# Reworking a nanobody against the ATPase subunit of phosphoribosylaminoimidazole carboxylase

The most distinctive residue of this site is a phenylalanine on a target strand, a greasy aromatic side chain with polar neighbors. The target is the phosphoribosylaminoimidazole carboxylase ATPase subunit from Epsilonproteobacteria, and the sequence below may be only one domain of it. The binder is a nanobody (VHH).

Target sequence: MKNSNLFEIEQLPQIDSEIFETLIKHKNVTVKKIISNTLKTPQTFVQEEDEFVVLLKGCAKIEINGEIKKLKAGDWLFIPANTTHTLIKTKKTAVWLAVYIY

Starting nanobody: QVQLQESGGGLVQAGGSLRLSCAASGQTDSINVMGWFRQAPGKEREFVALIWWSNGRRYYADSVQGRFTISRDNAETTVYLQMNSLKPEDTAVYYCAARVNSDDDIRYSFKYWGQGTQVTVSS

Predicted complex (target, then binder):
């Protein structure tokens, strides 16, 4: 049996961009691996799913509900459905695991 | 793409009302959510309200819940923000924003932004 490793990066995205990989789509749950390469341009998101997201590698700065959060590897967030949030920046290569629940 | 044009800003006394409009033009068929954000001088831009295009569900920031109402005109790809019981702290530039459905779940960002309309609430 061959194991998959979330820290393995087969293709690094361009600077200021991201790559998404769907790991699981099962019933009401979608699990994605996200790789962010030195994001500099803030982006504001919203989705209809609840989101559990953990930063596995790198550093990030996120705004949610008017509050700035600085994340380091191991930090996680739960973002309720229909909650806007802004990813302000990431440092170096950031690796995320995101779980979307509808 | 998509172009967004806000209108309806102005000067109003506290307790008064204003209605903002945001007309979308261009490739509007891909829009799946539109919303309003605001930015007061020296502050970060903050969420005000949004409406999902597919089901019409509306969501509001706590600070405006019960006072502001977002609505839409399906035929014209236009959203409105009815602002009632205005307070001086509602003074800001109000921006319209749109998210488009370009792929599966890959991009959830508000890609398009208007240039803003000033709302000033005096006492």

That phenylalanine is F45. Around it, T44 and V46 offer backbone for hydrogen bonding, K32 brings positive charge, and E48 and E49 bring negative charge. N82 and T84 lie on a separate loop.

The starting nanobody met this surface mainly with CDR2 and CDR3. In CDR2, W52 covered V46, Q47 and E48 and hydrogen-bonded to N82, which Y59 also contacted. In CDR3, the R99 side chain hydrogen-bonded to the backbone of V46, D105 formed a salt bridge with K32, and S109 sat against F45. The backbones of Y108 and F110 paired with those of V46 and T44. Framework residues F37 and F47 touched T44 and T84.

All structures and all directions of change in binding were computed, and no measurement has confirmed them. Each design below was compared with the template, the running best at that point.

## N55A and Y59P

This design carried two CDR2 mutations, N55A and Y59P. It was a far poorer predicted binder, so the template stayed as it was. In the template, Y59 hydrogen-bonded to N82 and rested against it, while N55 only grazed E48. With both mutations, no reliable placement on the target was modelled. Proline has neither tyrosine's ring nor its hydroxyl, which probably cost the N82 contact, though N55A may have contributed.

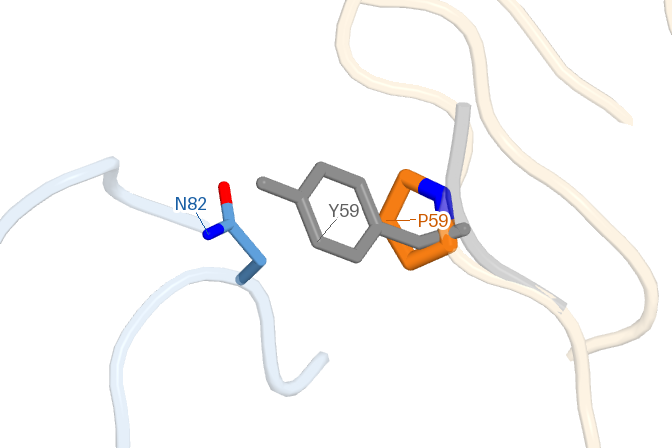
Y59P laid onto the earlier design's pose, with the old side chain in gray, the new one in orange and target residue N82 in blue. In every panel, a dashed line is a polar contact in that particular model; the text counts only contacts that most of the models share.

## L50N and W52R

Here L50N and W52R changed two CDR2 residues. The design came out far behind in the prediction, and the template was kept. L50 had made only light contact with V46, N82 and T84, whereas W52 had covered V46, Q47 and E48 and hydrogen-bonded to N82. Neither new side chain could be placed with confidence. Arginine lacks tryptophan's broad aromatic surface, a likely part of the loss, but the two mutations were not separated.

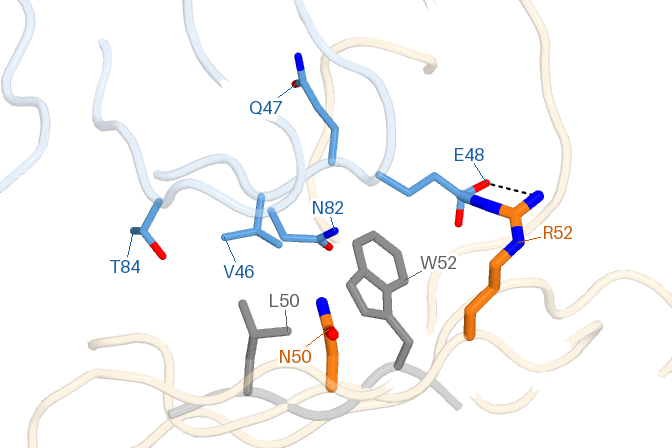
W52R and L50N near target residues V46, Q47, E48, N82 and T84.

## L50R, R99S and F110L

L50R in CDR2 was combined with R99S and F110L in CDR3. This design was expected to be a weaker binder, and the template did not change. R50 gained a hydrogen bond to N82, and L110 kept the backbone pairing with T44. S99, however, lost the hydrogen bond to the backbone of V46, and the whole binder shifted, with W52 giving up its contact with V46. Serine is much shorter than arginine, which may explain the lost bond. A new salt bridge from D104 to K32 did not make up the difference.

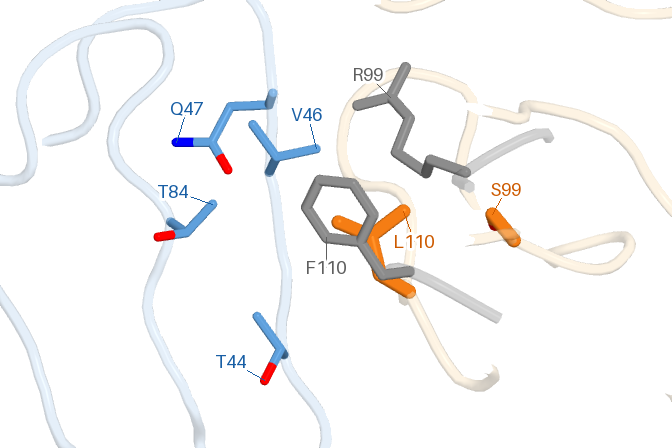
F110L and R99S near target residues T44, V46, Q47 and T84.

## L50W, N55D and F110W

This design joined L50W and N55D in CDR2 with F110W in CDR3. It was predicted to bind far more weakly, leaving the template in place. L50 and N55 had been lightly engaged, with N55 close to E48, while F110 lay against T44 and V46 and paired with the T44 backbone. The model gave no trustworthy pose for the new combination. N55D sets a negative charge near the negative E48, a plausible source of repulsion, but the two added tryptophans could equally be at fault.

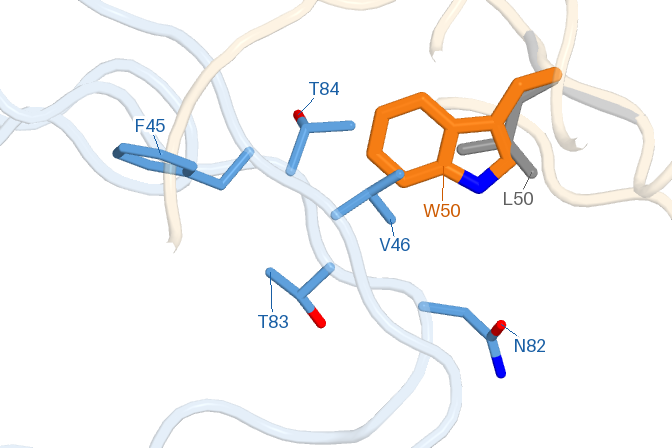
L50W laid onto the earlier design's pose, with target residues F45, V46, N82, T83 and T84.

## W52Y, Y108R and S109A

W52Y in CDR2 was made together with Y108R and S109A in CDR3. The result was a far poorer predicted binder, and the template stood. Y108 had touched Q47 and Y100 and paired through its backbone with V46, and S109 had sat against F45. None of the three replacements had a dependable modelled position. Tyrosine is aromatic but smaller than tryptophan, so it may have covered V46, Q47 and E48 less fully. The design cannot show which mutation mattered most.

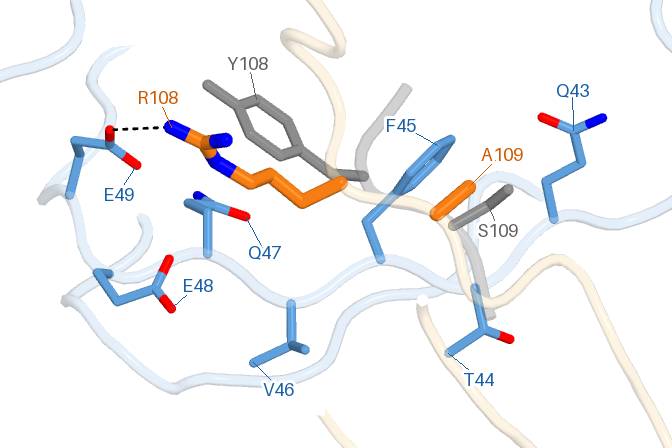
Y108R and S109A near target residues Q43, T44, F45, V46, Q47, E48 and E49.

## V33A, R99K and S109E

V33A in CDR1 accompanied R99K and S109E in CDR3. In the prediction this design fell far behind, so nothing was carried forward. V33 had made slight contact with V46, R99 had bonded to the V46 backbone, and S109 had rested on F45. The binder could no longer be placed with confidence. S109E puts a charged group where the neighbor is the greasy F45, a poor match that may have contributed alongside the other two changes.

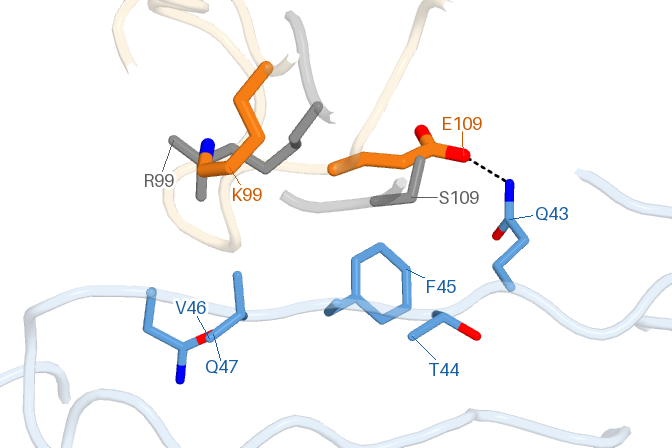
S109E and R99K near target residues Q43, T44, F45, V46 and Q47.

## L50Y and F110L

L50Y in CDR2 was paired with F110L in CDR3. The design was expected to be a much weaker binder, and the template was retained. L50 had lightly touched V46, N82 and T84, and F110 had contacted T44 and V46. No convincing pose was modelled for the pair. Tyrosine is bulkier than leucine and may have been hard to fit at position 50, but the contacts do not settle the cause.

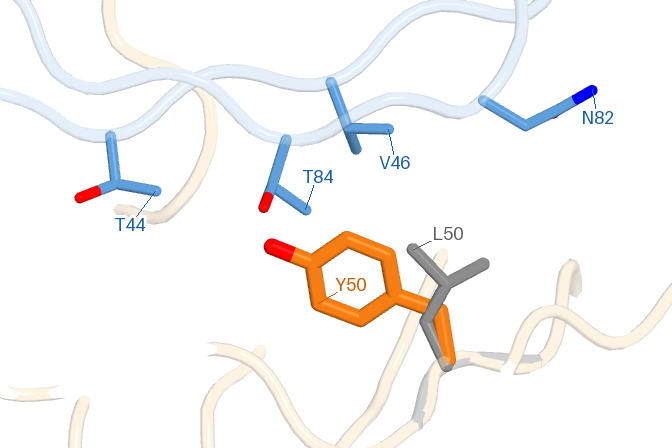
L50Y laid onto the earlier design's pose, with target residues T44, V46, N82 and T84.

## D105E and Y108W

Both mutations, D105E and Y108W, were in CDR3. The design was level with the template in the prediction and did not replace it. E105 lost the salt bridge that D105 had made with K32 and merely brushed F20. W108 left Q47 and Y100 and lay against K32 instead, while the unchanged L50 moved onto V46. The new tryptophan contact may have offset the lost charge pairing.

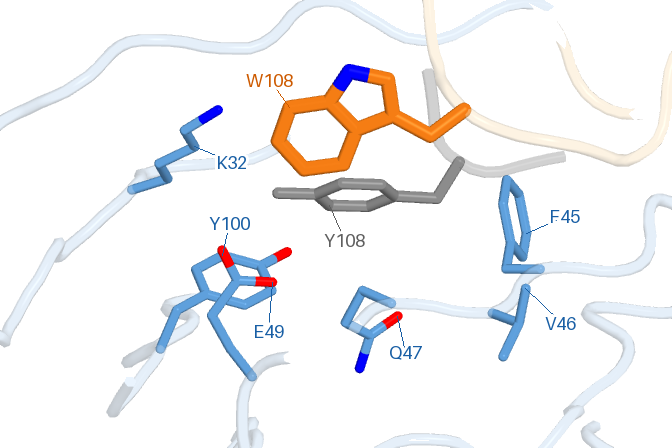
Y108W near target residues K32, F45, V46, Q47, E49 and Y100.

## Y59E, R99K and S109G

This design combined Y59E in CDR2 with R99K and S109G in CDR3. It was a far poorer predicted binder, and the template remained. The three original residues had served N82, the V46 backbone and F45 respectively, and all three replacements lacked a reliable modelled position. Glutamate has no aromatic ring to rest against N82, and glycine has no side chain to offer F45. Either could have hurt, and R99K cannot be excluded.

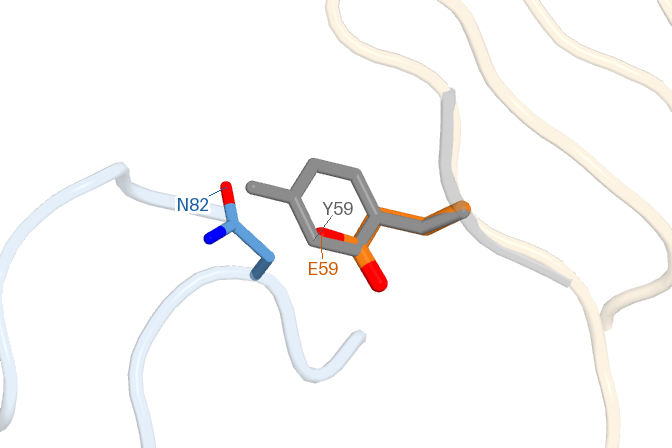
Y59E laid onto the earlier design's pose, with target residue N82.

## W52Y, I106S and S109G

W52Y in CDR2 was joined by I106S and S109G in CDR3. The prediction put this design far behind, and the template was unaltered. W52 had been the broad CDR2 contact, I106 had skimmed F20, and S109 had sat on F45. The mutated binder had no credible modelled placement. All three replacements were smaller, so a general loss of contact surface is a reasonable inference, without blame for any single one.

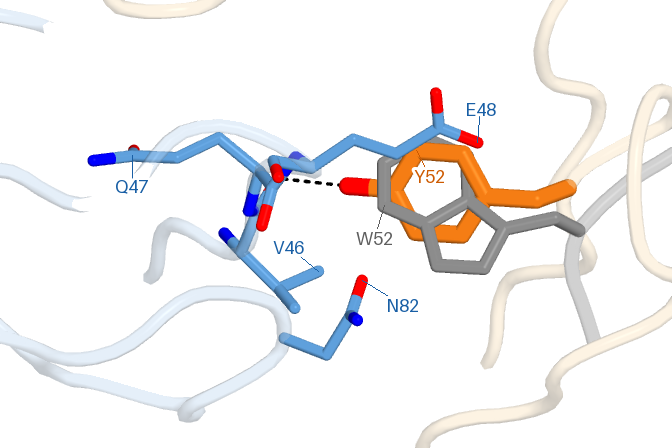
W52Y near target residues V46, Q47, E48 and N82.

## L50Y, S109A and F110L

L50Y in CDR2 was combined with S109A and F110L in CDR3. The design was a poorer predicted binder, so the template held. Y50 nonetheless sat firmly against V46, N82 and T84 and hydrogen-bonded to the backbone of N82. A109 still touched F45, and L110 kept its pairing with T44. R107 formed a new salt bridge with E18, but D105 lost its own with K32. That loss may have weighed on the result, though the contacts alone do not fully explain it. The earlier design with only L50Y and F110L had fared worse still, so S109A was not evidently harmful in that setting.

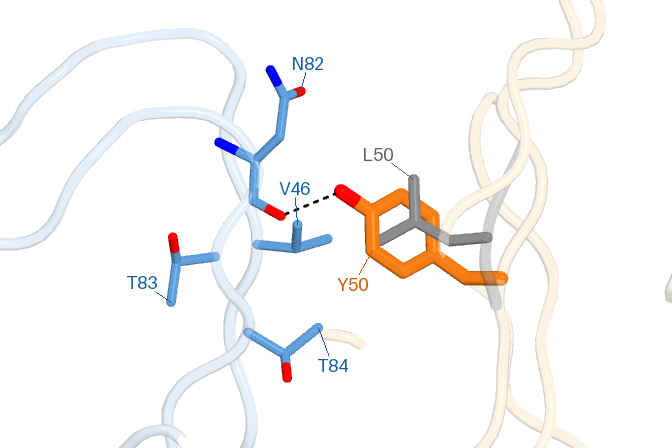
L50Y near target residues V46, N82, T83 and T84.

## R99Y and Y108M

R99Y and Y108M both altered CDR3. This design was expected to be a weaker binder, and the template was kept. Y99 rested against V46 but no longer made the hydrogen bond to its backbone. M108 only skimmed F45, giving up Q47, Y100 and the backbone pairing with V46. R107 moved onto F45, while D105 lost K32. Exchanging polar and charged contacts for looser greasy ones probably did not pay.

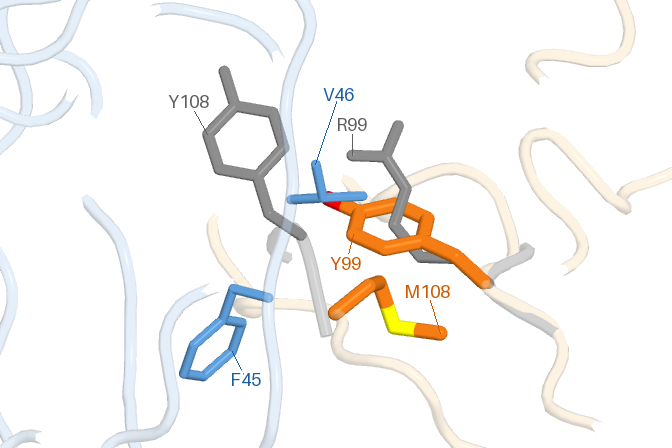
Y108M and R99Y, with the old binder laid onto the new pose and target residues F45 and V46.

## N101A, S109P and F110L

Three CDR3 mutations, N101A, S109P and F110L, were made together. The design came out ahead in the prediction and became the new template, carrying all three forward. Position 101 had no lasting contact with the target before or after. P109 held F45 and added Q43, while L110 kept both T44 and the backbone pairing. Nearby, D105 moved onto F20, and I106 reached E49 and Y100. Proline is greasier than serine and may suit F45 better, but the gain belongs to the set.

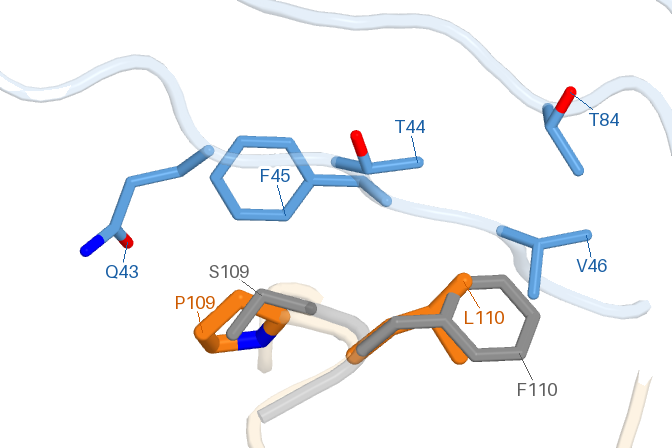
F110L and S109P near target residues Q43, T44, F45, V46 and T84.

## V33I, Y59V and R99L

On the new template, V33I in CDR1, Y59V in CDR2 and R99L in CDR3 were introduced. The design was predicted to bind far more weakly, so the template stayed. Y59 had still bonded to N82, and R99 to the V46 backbone. With the mutations, no firm pose emerged. Valine and leucine cannot form side-chain hydrogen bonds, which probably removed both anchors, though V33I was also present.

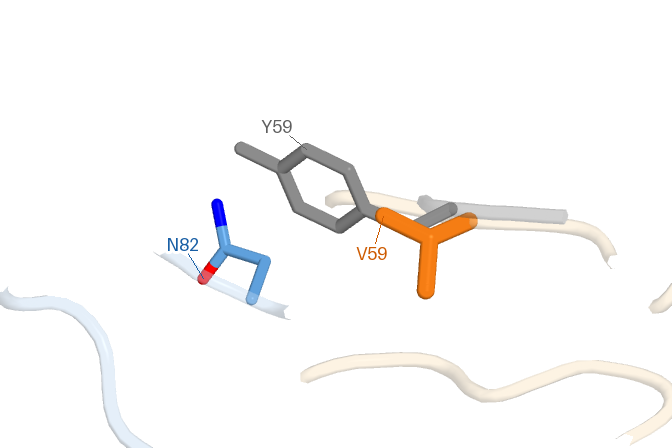
Y59V near target residue N82.

## W52T and D105F

W52T in CDR2 was tried with D105F in CDR3. This was a far poorer predicted binder, and the template was not replaced. W52 had kept its cover over V46, Q47 and E48 and its bond to N82, while D105 had been leaning on F20. Neither replacement was placed with confidence. Threonine is far smaller than tryptophan and probably left much of that surface bare, but the role of D105F is unresolved.

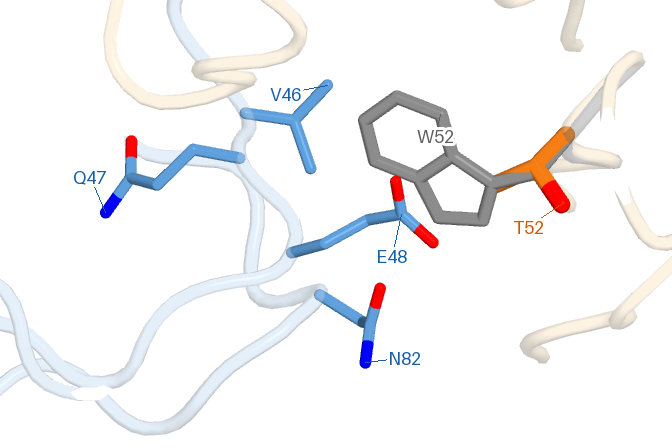
W52T laid onto the earlier design's pose, with target residues V46, Q47, E48 and N82.

## R107G and Y108I

R107G and Y108I changed neighboring CDR3 residues. The design was a better predicted binder and became the template, with both mutations retained. R107 had formed salt bridges with E18 and E51 and touched I34 and F45; G107 only grazed F20 and F45. Position 108 stayed in light contact with F45. D105 left F20, but D104 formed a salt bridge with K32. That new charge pairing may have helped repay the lost ones, although the contacts leave much of the gain unexplained.

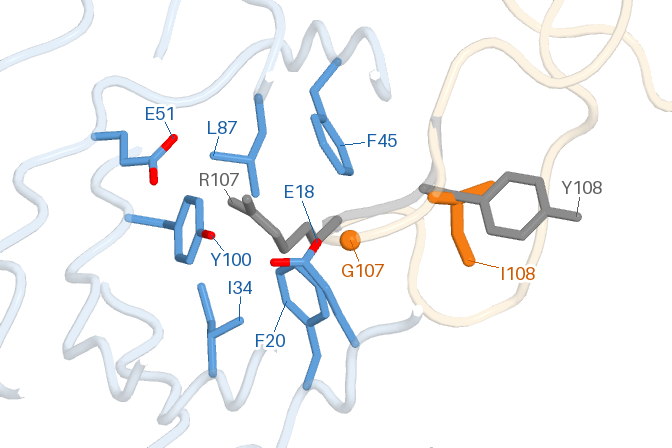
R107G and Y108I near target residues E18, F20, I34, F45, E51, L87 and Y100.

## D104E and P109I

D104E and P109I were both in CDR3. The prediction placed this design far behind, and the template was unchanged. E104 lost the salt bridge to K32 even though its charge was the same. I109 kept F45 but gave up Q43, and I106 lost T30, E49 and Y100. I108 gained contact with F45 and a backbone pairing with V46, which was not enough. Glutamate is longer than aspartate, so the carboxylate was perhaps poorly placed for K32.

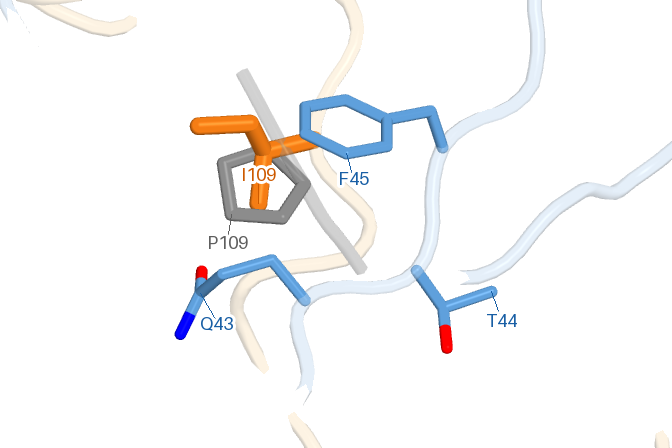
P109I near target residues Q43, T44 and F45.

## V33W and N55E

V33W in CDR1 was combined with N55E in CDR2. The design was expected to be a much weaker binder, and the template remained. V33 had lightly touched V46, and N55 had by then hydrogen-bonded to E48. No dependable pose was modelled with the replacements. N55E sets a negative charge beside another, so repulsion is likely, but the much larger W33 may also have interfered.

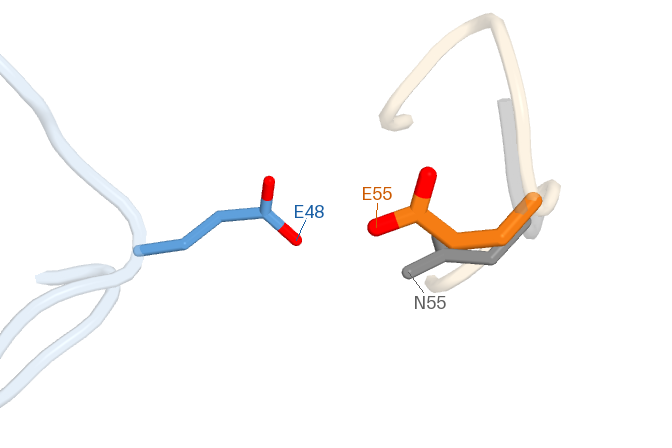
N55E laid onto the earlier design's pose, with target residue E48.

## The final design

The best design overall was the template carrying N101A, R107G, Y108I, S109P and F110L. It was predicted to be a far stronger binder than the starting nanobody, and its modelled interface was confident.

Final nanobody: QVQLQESGGGLVQAGGSLRLSCAASGQTDSINVMGWFRQAPGKEREFVALIWWSNGRRYYADSVQGRFTISRDNAETTVYLQMNSLKPEDTAVYYCAARVASDDDIGIPLKYWGQGTQVTVSS

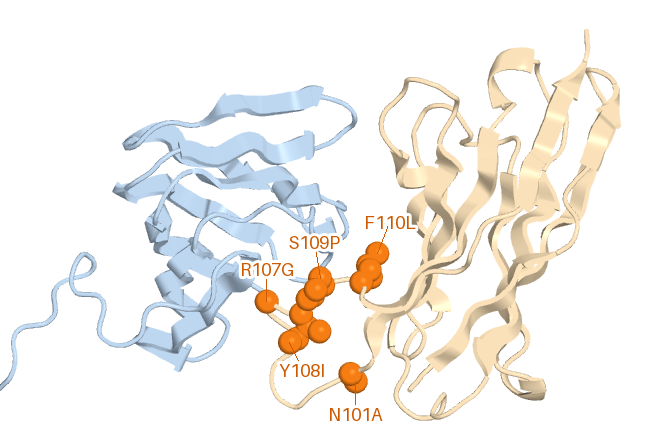
The whole final complex, with the target in pale blue, the binder in pale orange and the side chains that differ from the start as orange spheres.

## What this target wants from a binder

The predictions favor keeping a large aromatic at position 52 to cover V46, Q47 and E48 and to bond with N82. Tryptophan was never bettered there; arginine, tyrosine and threonine all appeared in much weaker designs. Tyrosine at 59 is likewise the safe choice beside N82, since proline, glutamate and valine all came with large losses. Position 99 favors arginine for the V46 backbone, and even lysine did not stand in for it. Every one of these replacements was tested in company, so the evidence is consistent rather than isolated.

Near E48, the predictions favor a neutral, polar asparagine at 55 and caution against acidic residues. K32 wants an acidic partner from CDR3. In the final design that is D104, and lengthening it to glutamate coincided with a large loss, though P109I came with it.

Against F45 and Q43, proline at 109 did best, while glutamate and glycine are best avoided. Leucine at 110 can preserve the backbone pairing with T44, but it appeared in both weaker and stronger designs and guarantees nothing alone. I106 reaches T30, K32, E49 and Y100 in the final design and is worth protecting. Positions 107 and 108 tolerated glycine and isoleucine together, which suggests that more side-chain contact there is not always better. Changes at 33 and 50 never produced an improvement, so the predictions favor leaving V33 and L50 alone.